# A nanobody on the helical face of a GAF domain

The surface we are looking at is mostly helical, with a few strands and a short loop along its edge. It mixes charged side chains with patches of hydrocarbon, and it belongs to a GAF domain-containing protein from Atopobiaceae. Our binder is a nanobody of 121 residues.

The target sequence: MAEKVDYSLVAEQLKELAEGDERWLPALSNAAALIWDQVSDINWVGFYLVDGADDQSLVLGPFQGRVACTSIPFGSGVCGTAAREDAAQLVPDVHAFPGHIACDSASKSEVVVPLHRQLSDGSQQVVGVLDCDSPEKARFTECDLRGFRLLASVIEESVALVPYR

The starting nanobody: EVQLVESGGGTVQPGGSLRLSCEVSGTIYSIYLAGWDRQAPGKQRELVATISRRGFTNYADSVKGRFAISRDKDKNTVYLEMNNLKPEDTAVYYCDVMEYDPTTGEFEDSWGQGTQVTVSS

The predicted pose of the binder on its target:
């Protein structure tokens, strides 16, 4: 019996965990585990972080699911597009997405939300993405996107996000 | 426990601009995420823009570069500046806030009643 996802409740739990330990590795590891446990009908959830050495690619961070691509250039695939455009991506069919990268052939739909840090001049910088895949087409709706935006905002506010080094 | 009042909607020609305002009042704890959704006739509600407590913004691809979300913390007001408007931007625009209540430890979602934006030649 599948239940609708209560993103407010997930956000409450995530906020408490991240405030307990704001370091990105433990915080994002627990975030992935929490989302994995609470969001039904998914086959992958995790993070990519901007590569601090070149600023034009993403490096695999903490995740739940099967093995994944370890590096994704900006503009490649759904994650790379979200990072380059600094815009969320809600993809009902990954195989119809221009430039799709098939890291896991079982994935059919995907939602990706950018993650930011604030620089000393007050501007925002993309430092990564939160990515979630499903083996079902059109698994994610605008309600799910709003939910993932809330989770991303909790992460941005509570976790010491930095580019991967 | 909060009330949201949208204003600034109206009719404009293609290429025009509008500024939407969402005034938040009542018992306000901490606005963690604020945003604008829109719903065009016959379409599903669509997330347009969000702004976090610390000012991180995010936009739908369809409006990135044309729309700008901001807020005035002193007035508890959220703005959406819409530039270079197109007929496809015609919709009812809804303001929303996700508030964190530290006394209960809960997030609570609140929505405005909407304001109509019409882009017509």
């Amino acid at each position: 019996m599948a239940e609708k996802v209560d993103y407010s409740l997930v956000a409450e739990q995530l906020k408490e965990l991240a405030e307990g330990d704001e370091r990105w590795l433990p915080a994002l590891s627990n975030a992935a585990a929490l989302i994995w446990d609470q969001v039904s009908d998914i086959n992958w959830v995790g993070f990519y972080l901007v590569d601090g050495a070149d600023d034009q690619s993403l490096v695999l961070g903490p995740f739940q699911g099967r093995v994944a691509c370890t590096s994704i250039p900006f503009g490649s695939g759904v994650c790379g597009t979200a990072a380059r455009e600094d815009a969320a991506q809600l993809v009902p069919d990954v195989h119809a997405f221009p430039g799709h990268i098939a890291c896991d052939s079982a994935s059919k739909s995907e939602v990706v939300v950018p993650l930011h840090r604030q620089l000393s001049d007050g501007s925002q910088q993309v430092v990564g993405v939160l990515d979630c895949d499903s083996p079902e087409k059109a698994r994610f709706t605008e309600c799910d996107l709003r939910g993932f935006r809330l989770l991303a905002s909790v992460i941005e506010e509570s976790v010491a996000l930095v580019p991967y080094r | 426990e909060v009330q949201l009042v949208e204003s600034g909607g109206g009719t404009v020609q293609p290429g025009g601009s509008l500024r939407l305002s969402c005034e938040v009042s009542g018992t306000i704890y901490s606005i963690y995420l604020a945003g604008w959704d829109r719903q065009a006739p016959g379409k599903q509600r669509e997330l347009v823009a969000t702004i976090s407590r610390r000012g991180f913004t995010n936009y739908a691809d369809s409006v990135k570069g044309r729309f700008a979300i901001s807020r005035d913390k002193d007035k508890n007001t959220v703005y959406l500046e819409m530039n270079n408007l197109k007929p496809e931007d015609t919709a009812v625009y809804y303001c929303d806030v996700m508030e964190y209540d530290p006394t209960t430890g809960e997030f609570e979602d609140s929505w405005g009643q909407g304001t109509q934006v019409t882009v017509s030649s």

We number sequentially along each chain, without an antibody numbering scheme. The structures are all predictions, and each outcome comes from comparing modelled interfaces, with nothing measured. Every mutant is built on the best design so far, which we call the parent sequence, and judged against it.

## 1. L33F and F56H

We begin with binder L33 in CDR1, which rests on target R149 and L150, and binder F56 in CDR2, which lies against target H116 and Q124. Now, when it comes to L33F with F56H, predicted binding gets much worse. H56 hydrogen-bonds to target D86 and H116, but F33 only grazes the helix. Perhaps the ring fits poorly where leucine sat, though either change could be responsible. We keep the parent sequence.

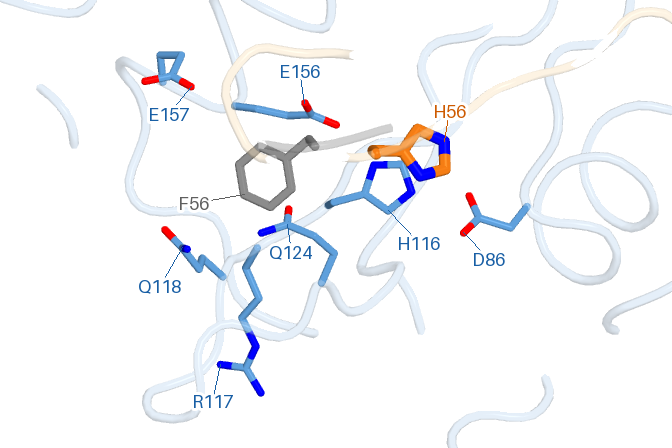
F56H near target D86, H116 and Q124, with the old side chain gray, the new one orange and target residues blue, as in all the close-ups. In every panel, a dashed line is a polar contact in that particular model; the text follows the consensus of the predictions, so the two can differ.

## 2. T50V and G105Y

Binder T50 in CDR2 hydrogen-bonds to target R149, while G105 in CDR3 just brushes target E12. If we introduce T50V and G105Y, what we see is far looser predicted binding. The complex has no reliable pose. Valine lacks threonine's hydroxyl and tyrosine adds bulk where there was no side chain, so both are suspects, and neither stays.

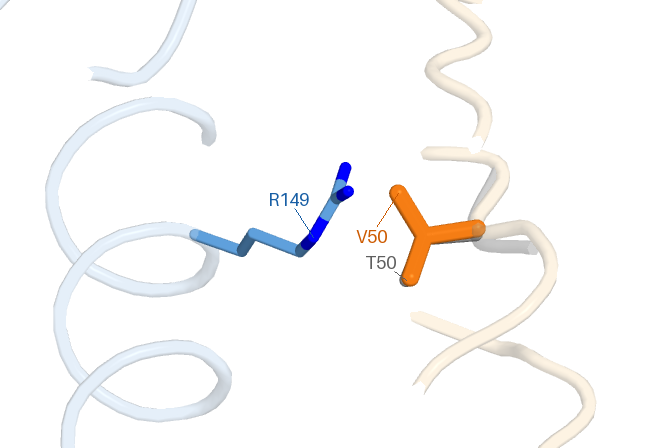
T50V beside target R149.

## 3. R54L

In CDR2, binder R54 forms a salt bridge with target E157 and a hydrogen bond to the backbone of E156. Predicted binding with R54L improves. Leucine gives up both polar interactions and settles against E156. An exposed salt bridge is often worth little in water, so a compact nonpolar contact may serve better here. R54L joins the parent sequence.

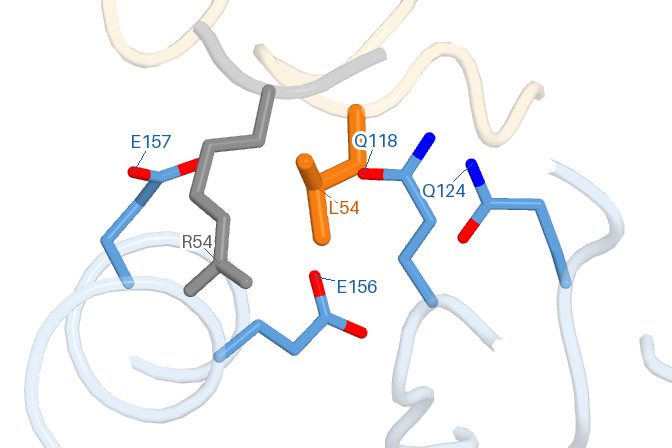
R54L among target Q118, Q124, E156 and E157.

## 4. P102D

Binder P102, in CDR3, has no lasting contact with the target. Relative to the parent sequence, P102D seems to leave modelled complex formation about the same. The aspartate finds no steady partner either, which probably explains the indifference. Binder E46 moves away from the like charge of target E142, without evident benefit. We keep proline.

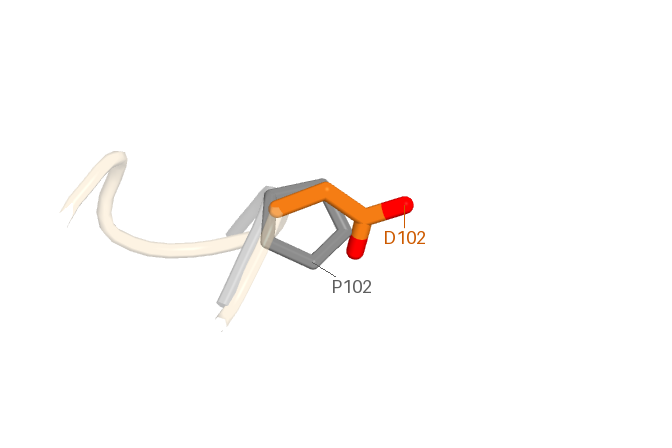
P102D, with no target residue close enough to draw.

## 5. L33P and Y100H

We return to binder L33, on target R149 and L150, and pair it with Y100 in CDR3, which leans on target K15. When it comes to L33P with Y100H, predicted binding gets much worse. No trustworthy pose emerges. Proline could distort CDR1, and histidine offers the lysine a smaller ring, but we cannot separate these effects. Both changes are dropped.

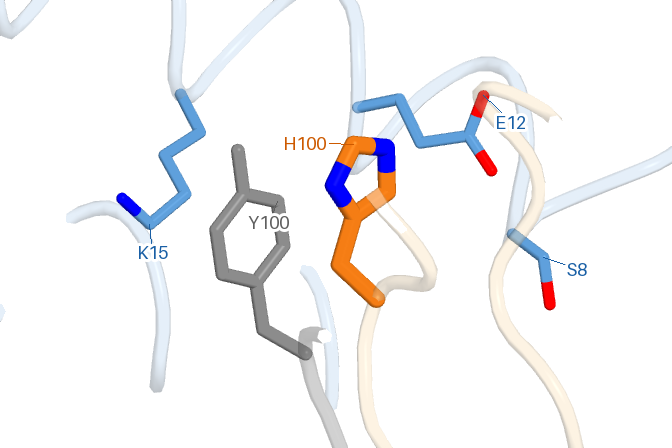
Y100H laid onto the earlier design's pose, near target S8, E12 and K15.

## 6. T50K and F107R

In this parent sequence, binder T50 only skims target R149. F107 in CDR3 nestles among target S8, A11, E12, K15, L150 and V154, and makes a backbone hydrogen bond with E12. Introduce T50K and F107R, and we see far looser predicted binding. The model cannot place the binder with confidence. Plausibly, lysine is repelled by R149, or arginine's charge is unwelcome in a partly nonpolar pocket. The parent sequence stands.

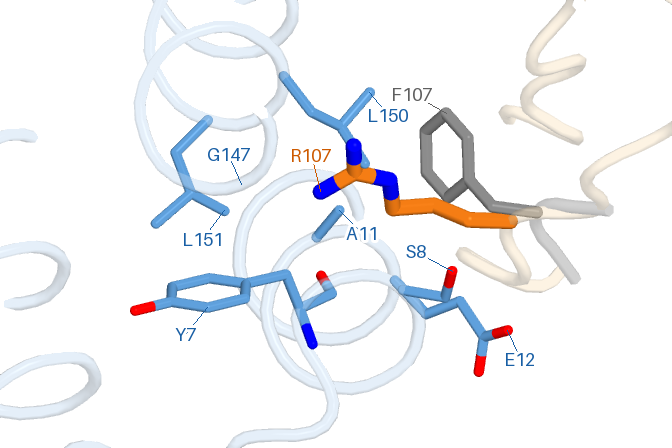
F107R laid onto the earlier design's pose, near target S8, A11, E12 and L150.

## 7. L33K and I51L

Binder L33 covers target R149 and L150, while I51 in CDR2 hardly reaches R149. Predicted binding with L33K and I51L worsens sharply. We get no dependable pose. A positive charge beside the target's arginine and leucine looks unfavorable, although I51L might also disturb the nanobody's own packing. We take neither forward.

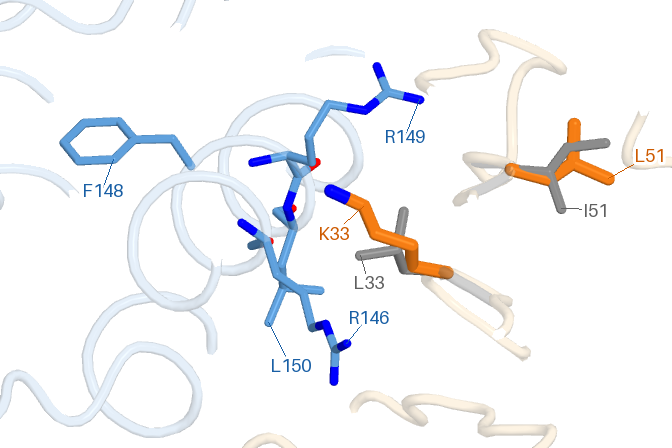
L33K and I51L laid onto the earlier design's pose, near target R146, R149 and L150.

## 8. F107L

Here we change only binder F107, whose ring bridges target A11 and K15 on one helix and L150 and V154 on another. Relative to the parent sequence, F107L seems to strongly disfavor complex formation in the model. The pose becomes uncertain. Leucine is still nonpolar but smaller, so this particular parent may depend on the ring's reach. Phenylalanine stays.

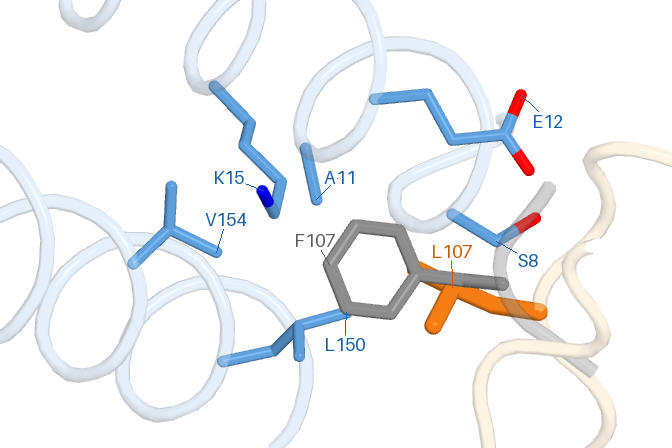
F107L among target S8, A11, E12, K15, L150 and V154.

## 9. S52T and Y100K

Binder S52 in CDR2 lightly touches target R149, S153 and E156, and Y100 rests on target K15. Now, with S52T and Y100K, predicted binding gets much worse. There is no convincing pose to inspect. Lysine facing lysine could repel, or threonine's extra methyl could crowd the helix. We discard the pair.

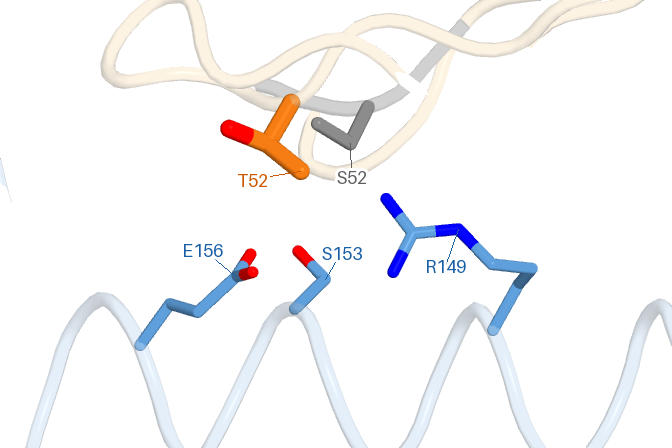
S52T near target R149, S153 and E156.

## 10. E106T and F107Y

Binder E106 in CDR3 lies against target E12 despite their like charges, and F107 fills the neighboring pocket. If we introduce E106T and F107Y, we see much looser predicted binding. T106 still touches E12, but Y107 loses target K15, V154 and the backbone bond to E12, and contacts shift elsewhere too. The added hydroxyl may unseat the ring, though E106T could contribute. The parent sequence is unchanged.

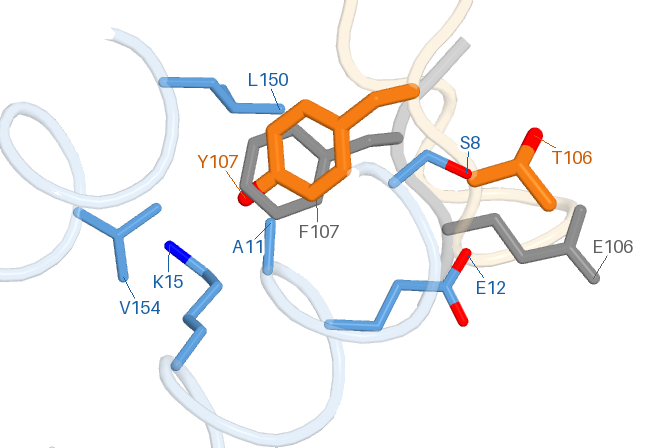
F107Y and E106T near target A11, E12, K15, L150 and V154.

## 11. L33V and G105D

Again we take binder L33, on target R149 and L150, now with G105, at the fringe of target E12. Predicted binding with L33V and G105D worsens. V33 merely brushes target L150 and S153, and binder Y32 loses its hold on S153; new contacts elsewhere do not make up for it. Valine may be too short, while D105 puts an acid near E12. Neither is kept.

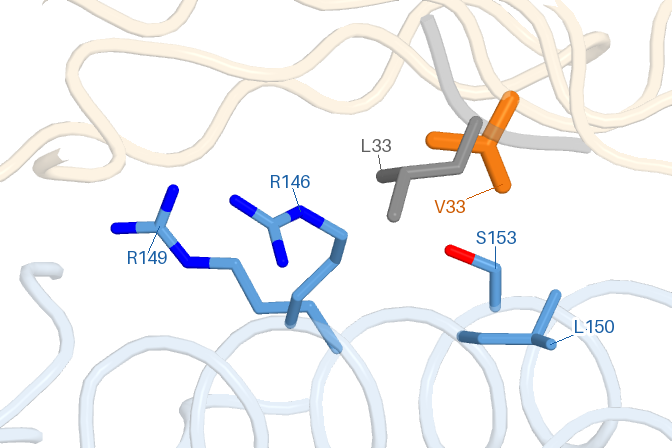
L33V near target R146, R149, L150 and S153.

## 12. F56Y and M98F

Binder F56 lies against target H116 and Q124, with a backbone hydrogen bond to R149, and M98 in CDR3 touches target L150. Relative to the parent sequence, F56Y with M98F seems to favor modelled complex formation. Y56 keeps those contacts and adds target E156, while F98 reaches R146 as well as L150. Broader packing is a likely reason, since a ring can cover both leucine and the flat face of arginine. Both changes enter the parent sequence and share the credit.

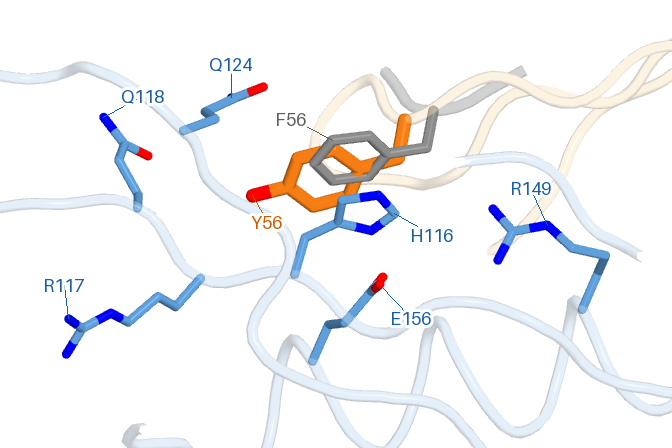
F56Y among target H116, Q124, R149 and E156.

## 13. N58D and D109H

Binder N58 in CDR2 hydrogen-bonds to the backbone of target A88 and touches R149, whereas D109 in CDR3 has no steady partner. When it comes to N58D with D109H, predicted binding gets better. D58 keeps the same contacts, and H109 grazes target S8 and R146. Binder Y32 gains a hydrogen bond to target K15, and R53 a backbone bond to target S153. A negative charge beside R149 may help, though neither change is tested alone. We carry both forward.

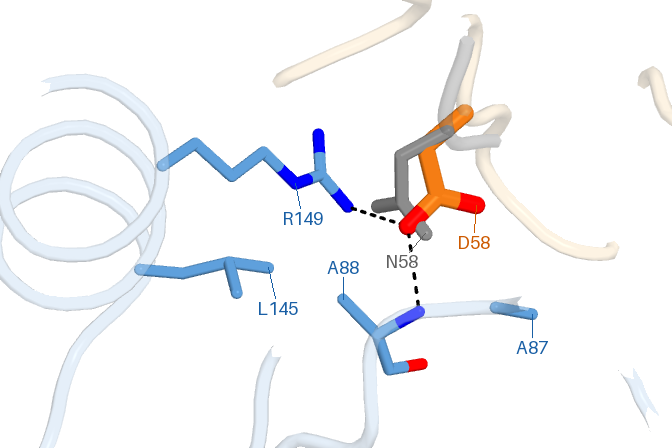
N58D beside target A87, A88, L145 and R149.

## 14. D58K and Y100F

Binder D58 now sits against target A88 and R149, and Y100 against target K15. If we introduce D58K and Y100F, we see far looser predicted binding. K58 keeps the bond to A88 but trades R149 for L145. F100 still touches K15, although binder Y32 loses its hydrogen bond there. Reversing the charge beside an arginine is a plausible cause, but the missing hydroxyl may matter too. We stay with the parent sequence.

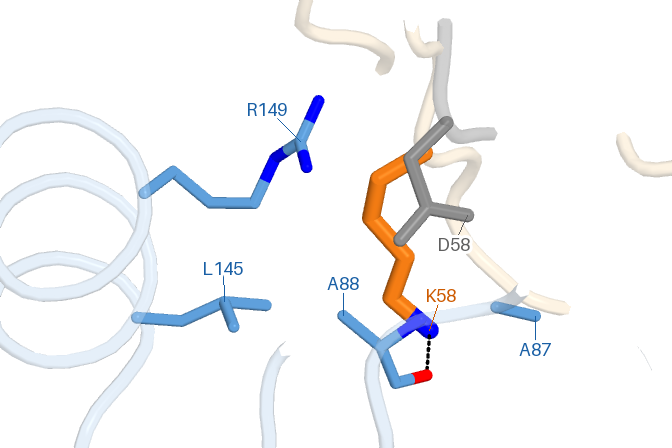
D58K beside target A87, A88, L145 and R149.

## 15. Y32L and D58K

Binder Y32 in CDR1 hydrogen-bonds to target K15, makes a backbone bond with S153, and covers V154 and E157. D58 adjoins target A88 and R149. Predicted binding with Y32L and D58K worsens greatly. The model settles on no reliable pose. Leucine lacks tyrosine's reach and hydroxyl, but D58K appears in the previous loss too, so we cannot single out Y32L. Both are set aside.

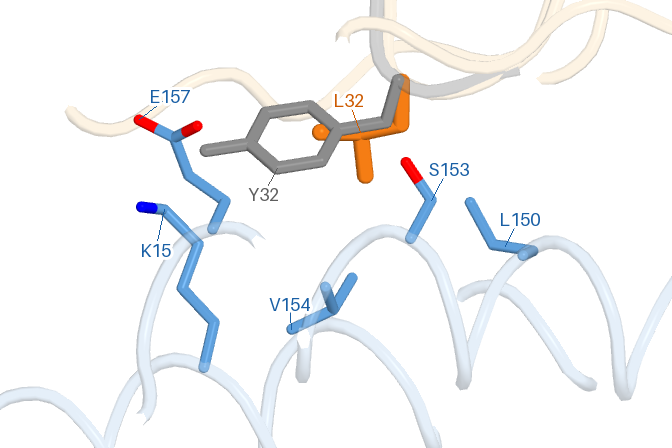
Y32L laid onto the earlier design's pose, near target K15, S153, V154 and E157.

## 16. E106S and F107L

Binder E106 touches target E12, and F107 still spans the pocket between the helices. Relative to the parent sequence, E106S with F107L seems to leave modelled complex formation essentially unaffected. S106 barely reaches E12, while L107 holds target S8, E12 and L150 but loses A11, K15 and V154. Remember how costly F107L was on its own in an earlier parent. The changes adopted since, or E106S, may compensate; the contacts do not tell us which. With no gain, we keep the parent sequence.

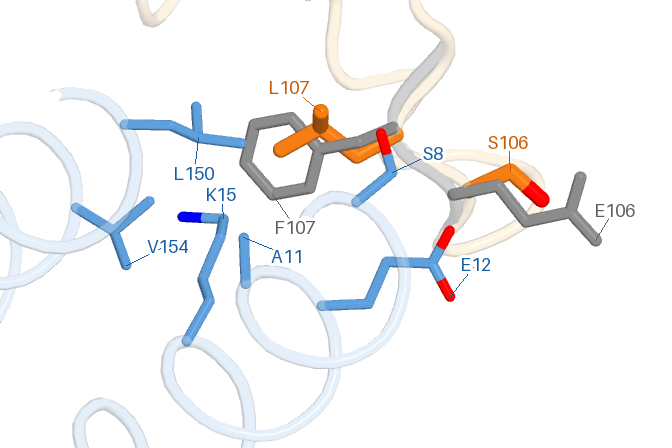
F107L and E106S near target S8, A11, E12, K15, L150 and V154.

## 17. R53F and Y56F

Binder R53 in CDR2 forms a salt bridge with target E157. Y56, in this parent, touches target H116 and hydrogen-bonds to the backbone of D86. Now, with R53F and Y56F, predicted binding stays about where it was. F53 still lies against E157, which gains a hydrogen bond from binder Y32, and F56 rests on target H116, Q124 and E156. The new contacts may offset the lost polar ones. We adopt neither change.

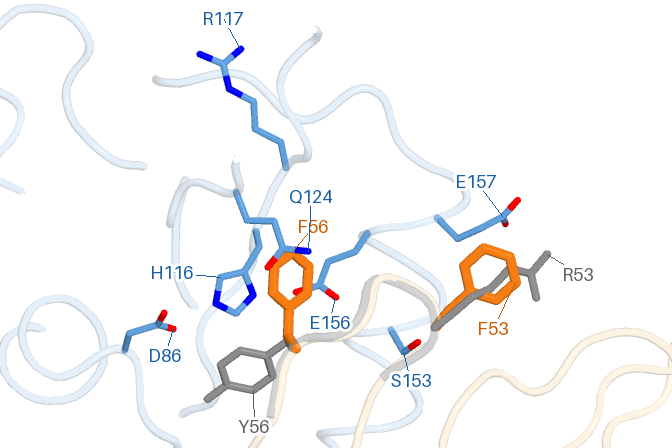
Y56F and R53F near target D86, H116, Q124, E156 and E157.

## What this target wants

Our best design is mutant 13, carrying R54L, F56Y, N58D, M98F and D109H. It has a confidently modelled interface and is predicted to bind far better than the start.

Its sequence: EVQLVESGGGTVQPGGSLRLSCEVSGTIYSIYLAGWDRQAPGKQRELVATISRLGYTDYADSVKGRFAISRDKDKNTVYLEMNNLKPEDTAVYYCDVFEYDPTTGEFEHSWGQGTQVTVSS

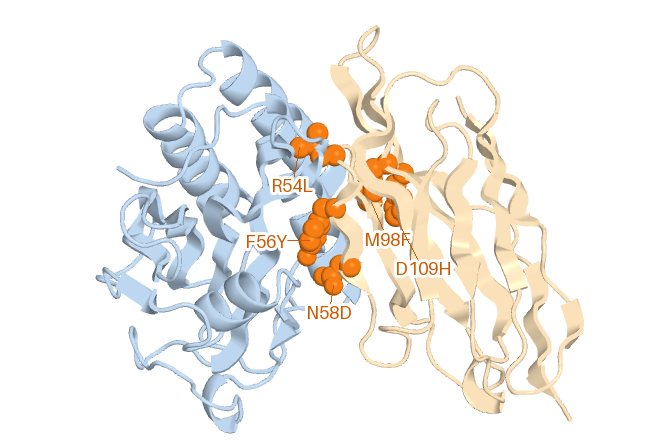
The final complex, with the target pale blue, the binder pale orange and side chains that differ from the start as orange spheres.

The predictions favor nonpolar cover over target L150 and V154, supplied by binder L33, F98, F107 and Y32. Leucine is the safest choice at binder 33, where every substitution tried comes in a losing pair. Phenylalanine is safest at 107, although leucine is tolerated in one setting.

Around the target's basic residues, the favored design offers acids, hydroxyls and rings. Binder D37 and D96 form salt bridges with R146, with W111 alongside; T50 and D58 meet R149; and Y32 and Y100 meet K15. Framework L47 adds contact with target E142 and L145. At the other edge, the predictions favor leucine over arginine at binder 54 and accept phenylalanine or tyrosine at 56, so salt bridges to target E157 look dispensable.

What they suggest avoiding is new positive charge at binder 33, 50, 58, 100 or 107, near the target's own arginines and lysine. That lesson comes entirely from paired changes, so we hold it as a consistent trend in the predictions.